Biochemist: The target is a toxin from Actinomycetes, possibly just one domain of it: MRVYILPRVHKRHPELTDEDVLTAFHSVMVDARRNNETWVCIGLDSRGRNVEIVYKQIGEDVLIYHAMTPPTKKIKTELAKRRY

The starting binder is a nanobody, numbered sequentially along its chain: EVQLVESGGGLVQTGGSLRLSCTASGSISNFISMGWYRQVPGTQYELVAGILSGGRLKYEDSVKGRFTISRDNAKNTLYLQMNSLKPEDTGMYYCAGLLRSTMDFSWGQGTQVTVSS

How does it sit?

Structural biologist: All structures and outcomes here are computed predictions, with no assay behind them. The binder's CDR1 and CDR2 gather around target loop residues M29 and V30. In CDR3, M103 and D104 meet the target helix carrying K76, while F105 lies against target M29, L44 and N50. Binder framework residues Y37, Q44, Y45 and W107 cover the target's L44 to G48 stretch.

Biochemist: The first candidate is L52S, in CDR2. What happens?

Structural biologist: It is predicted to be tolerated, and the starting design remains the parent, our best so far. Leucine rested on target M29, whereas serine only grazes M29 and V30. Binder K58 now leans on M29 and R56 hydrogen-bonds to its backbone, perhaps offsetting the losses, which include R56's salt bridge with target D31.

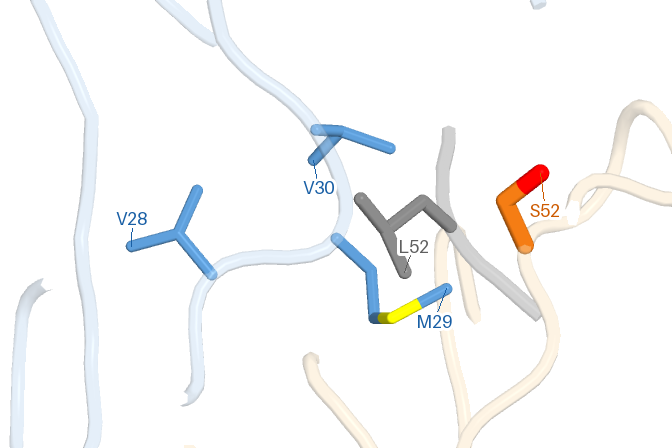
L52S beside target V28, M29 and V30, with the old side chain gray, the new one orange and target residues blue. Dashes in these pictures mark polar contacts in a single prediction; the text goes by what most predictions agree on, which may be fewer bonds.

Biochemist: What about F105S, in CDR3?

Structural biologist: It scores level with the parent and is not kept. The ring's packing against target M29, L44 and N50 gives way to a hydrogen bond with N50, while binder L98 picks up M29. These may roughly cancel.

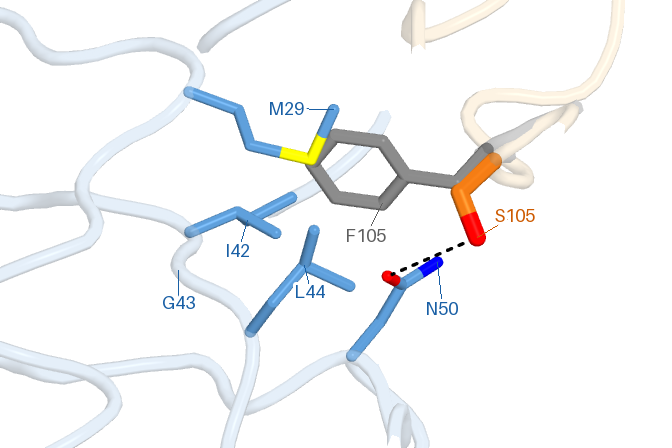
F105S with target M29, I42, G43, L44 and N50.

Biochemist: And S53G/D104N, spanning CDR2 and CDR3?

Structural biologist: The modelled interface holds steady, so the parent stays. Glycine gives up serine's backbone hydrogen bond with target M29 and its packing on V30, and only brushes Y84. Neutral asparagine turns the salt bridge with target K76 into a hydrogen bond. Binder F105 gains contact with target I42, which might compensate.

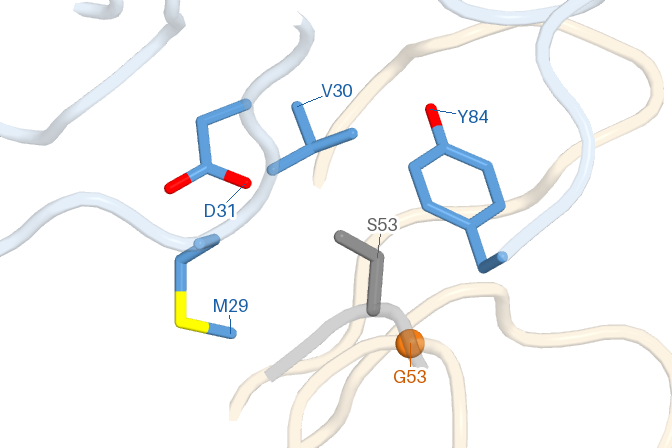
S53G near target M29, V30, D31 and Y84.

Biochemist: How does L52S/F105Y fare?

Structural biologist: The pair is predicted to be advantageous and becomes the parent. Serine again loosens position 52's contact with target M29. Tyrosine leaves M29, lies across target strand residues I42, G43, L44 and N50, and hydrogen-bonds to the I42 backbone, presumably through its hydroxyl. Binder K58 also gains a bond to the target's V28 backbone. Since L52S alone changed little, I infer that tyrosine supplies the gain, at least alongside S52.

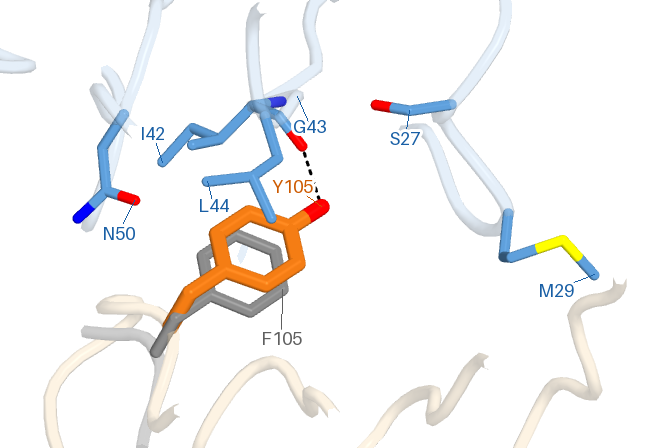
F105Y with target S27, M29, I42, G43, L44 and N50.

Biochemist: What does Y105L do?

Structural biologist: It is predicted to be severely damaging, and tyrosine stays. No reliable binding pose emerges, so I cannot describe new contacts. Leucine is hydrophobic, but it lacks the flat ring and hydroxyl that plausibly fit tyrosine to the target strand around I42.

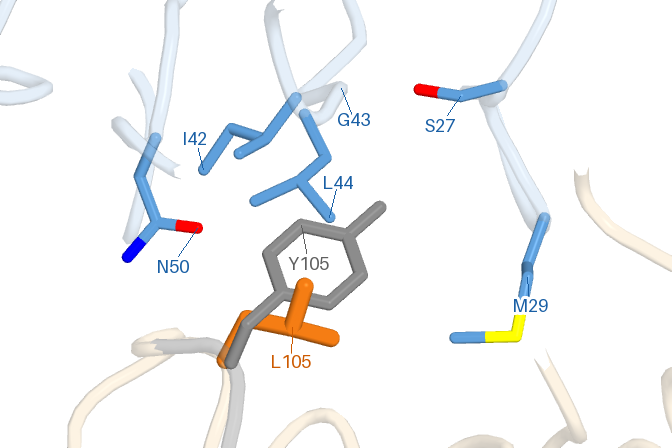
Y105L with target S27, M29, I42, G43, L44 and N50.

Biochemist: And I32L, in CDR1?

Structural biologist: The modelled interface improves, making this the new parent. In the previous one, isoleucine touched target V30 and Y84; leucine keeps only V30, while binder Y45 gains contact with target G48. Moving the side chain's branch point may ease the fit, but the contacts do not really explain the gain.

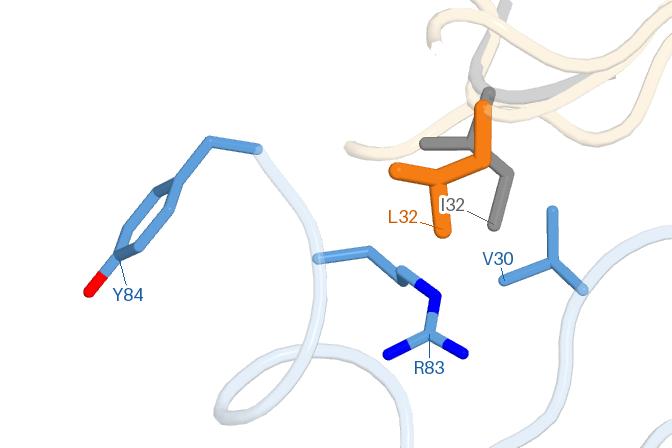
I32L near target V30, R83 and Y84.

Biochemist: What comes of I51Y, in CDR2?

Structural biologist: It scores below the parent and is dropped. Either side chain only skims target M29. Elsewhere, binder Y37 and Q44 gain hydrogen bonds to target S27 and T23, but binder Y45 loses its backbone bond with target S46 and its packing on R47 and G48. The bulkier ring may shift how the framework sits.

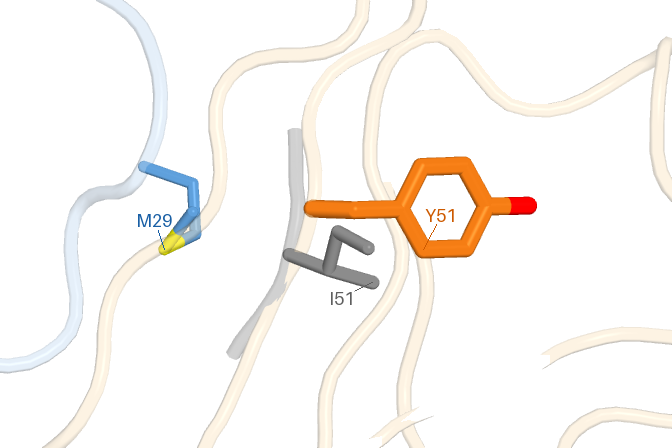
I51Y beside target M29.

Biochemist: Take S52A/Y105N.

Structural biologist: That is predicted to diminish binding sharply, so neither substitution is kept. Alanine, like serine, hardly reaches target M29 and V30. Asparagine touches target L44 and hydrogen-bonds to N50, but loses tyrosine's contacts with I42 and G43. I suspect that loss, though the two substitutions are not separated.

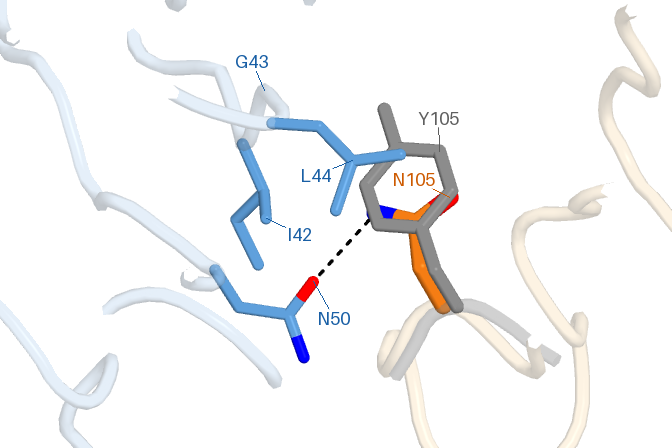
Y105N with target I42, G43, L44 and N50.

Biochemist: How about R56H, in CDR2?

Structural biologist: It is predicted to be tolerated, without displacing the parent. Both arginine and histidine make only glancing contact with target M29, and binder Y45 slips off target G48. A long, positively charged side chain seems unnecessary here.

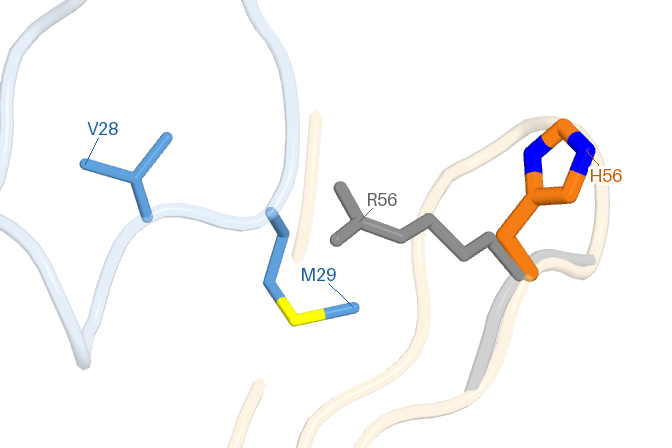
R56H near target V28 and M29.

Biochemist: And N30S, in CDR1?

Structural biologist: It scores about the same as the parent, which stays. Neither residue makes lasting contact with the target, so exchanging small polar side chains plausibly matters little. Binder Y45 again loses target G48, with no evident cost.

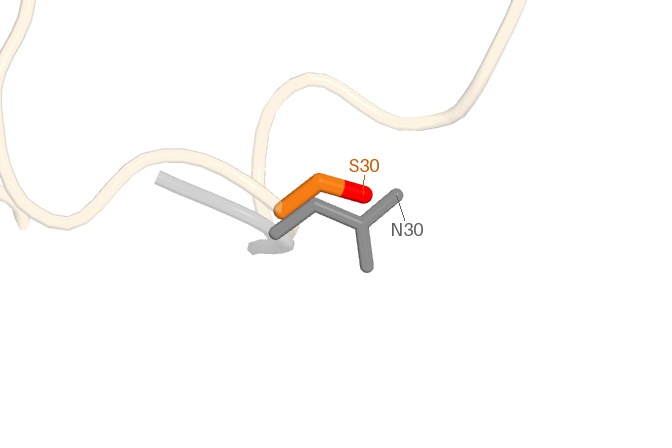
N30S, with no target residue close enough to draw.

Biochemist: What is the result for L57S/Y105N?

Structural biologist: The modelled interface deteriorates, and the pair is discarded. Position 57, in CDR2, stays at the fringe of target M29. Asparagine keeps contact with target L44 and bonds to N50, including through backbone, but again misses I42 and G43. Binder Q44 also loses its hydrogen bond to target E19. The drop is smaller than with S52A/Y105N, so the accompanying substitution seems to matter too.

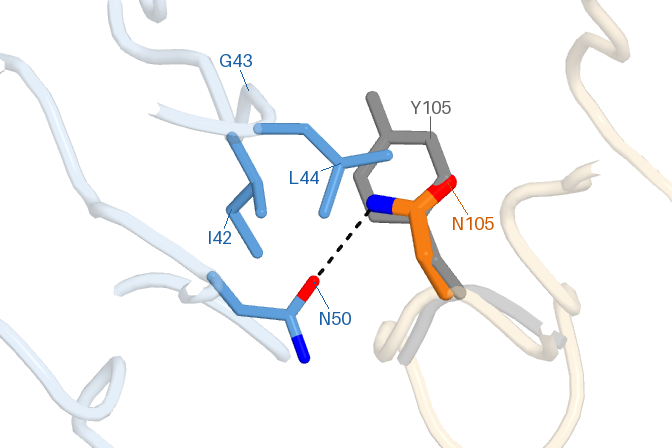
Y105N, from the L57S/Y105N candidate, with target I42, G43, L44 and N50.

Biochemist: What about Y105T?

Structural biologist: It scores far below the parent, so tyrosine remains. Threonine touches target L44 and hydrogen-bonds to N50, but no longer reaches I42 or G43. Its hydroxyl probably sits too near the main chain to stand in for tyrosine's. Serine was tolerated here earlier, but it replaced phenylalanine, which had no bond to I42 to lose.

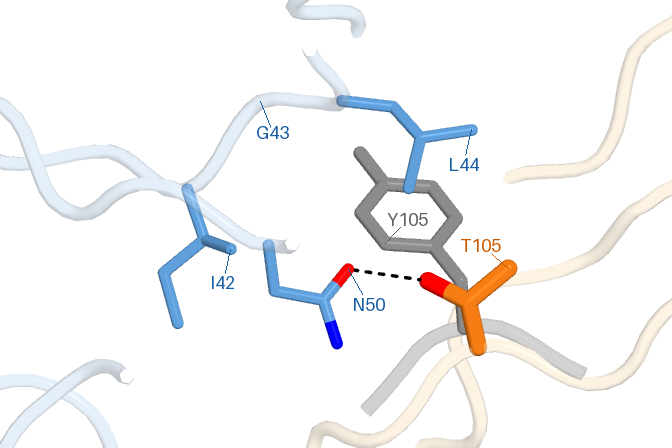
Y105T with target I42, G43, L44 and N50.

Biochemist: And G50A/Y105F?

Structural biologist: Together they are predicted to be damaging, and the parent stands. In CDR2, alanine packs against target M29, which glycine scarcely reached, and binder S52 and R56 close in on it too. Phenylalanine keeps target G43, L44 and N50 but loses I42, hydrogen bond included, and binder Q44 lets go of target E19. The missing hydroxyl is my suspect, though this pair cannot prove it.

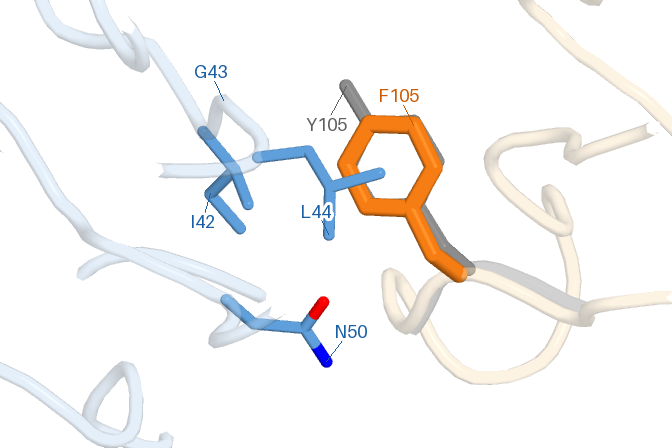
Y105F with target I42, G43, L44 and N50.

Biochemist: How does S53Y/L57T, both in CDR2, compare?

Structural biologist: It is predicted to boost binding and becomes the parent. Serine was only just touching target Y84, whereas tyrosine settles against it. Threonine, like leucine, stays marginal to target M29, and binder Y45 loses target G48. Contact between the two aromatic residues is a plausible reason, but neither substitution is tested alone.

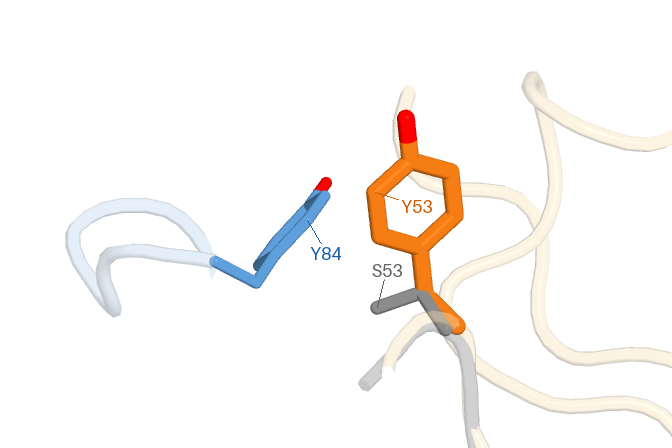
S53Y beside target Y84.

Biochemist: What happens with G50A/G54N, also in CDR2?

Structural biologist: It scores above the parent, and both substitutions carry forward. Alanine's methyl group again meets target M29, while position 54 has no stable target contact before or after. Binder Y53 adds packing on target V30 and a hydrogen bond to R82, and Y45 regains target G48, though D104 loses a bond to target N50. Alanine may fill a gap and asparagine may reshape the loop, but I cannot divide the credit.

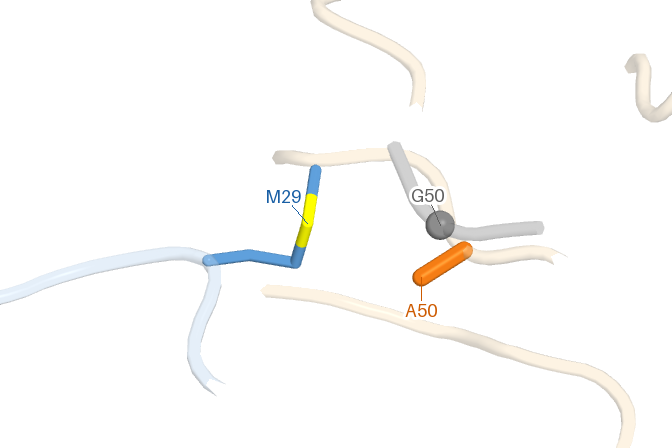
G50A beside target M29.

Biochemist: And M103V, in CDR3?

Structural biologist: It is predicted to diminish binding and is not kept. Methionine lies along target helix residues K76, L79 and A80; valine keeps the first two and loses A80. The short, branched side chain probably cannot span that surface.

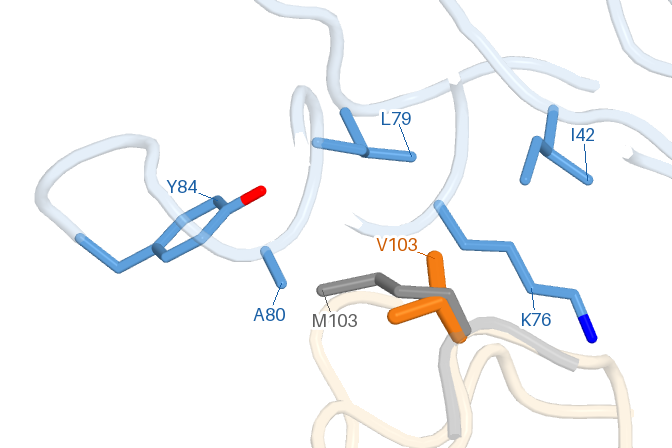
M103V with target I42, K76, L79, A80 and Y84.

Biochemist: Which design comes out best overall?

Structural biologist: The one carrying I32L/G50A/L52S/S53Y/G54N/L57T/F105Y. It scores far above the starting design, and its interface is modelled with confidence. Its sequence is: EVQLVESGGGLVQTGGSLRLSCTASGSISNFLSMGWYRQVPGTQYELVAAISYNGRTKYEDSVKGRFTISRDNAKNTLYLQMNSLKPEDTGMYYCAGLLRSTMDYSWGQGTQVTVSS

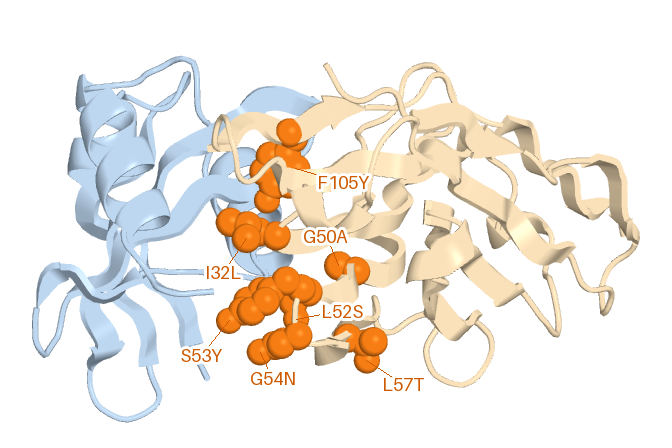
The final complex, with the target pale blue, the binder pale orange and side chains that differ from the start as orange spheres.

Biochemist: So what does this target want from a binder?

Structural biologist: Most clearly, the predictions favor tyrosine at binder position 105, with its ring across target I42, G43, L44 and N50 and a hydrogen bond to the I42 backbone. Every candidate that replaced it scored lower. They also favor a long, flexible hydrophobic side chain at 103 along the target helix. Next to it, D104 pairs with target K76, although asparagine was tolerated together with S53G.

Around target M29, the best design uses small residues at binder positions 50 and 52, with R56 and K58 bonding to nearby target backbone. Binder L32 and aromatic Y53 cover target V30 and Y84. Of these, only L32 shows a predicted gain as a lone substitution. Binder positions 30 and 56 each accepted an alternative. In the framework, Y37, Q44, Y45 and W107 still cover target L44 to G48, though none was varied.

The predictions argue against a bulky ring at binder position 51, shortening M103 to valine, and trading Y105 for a smaller side chain, even one that hydrogen-bonds to target N50.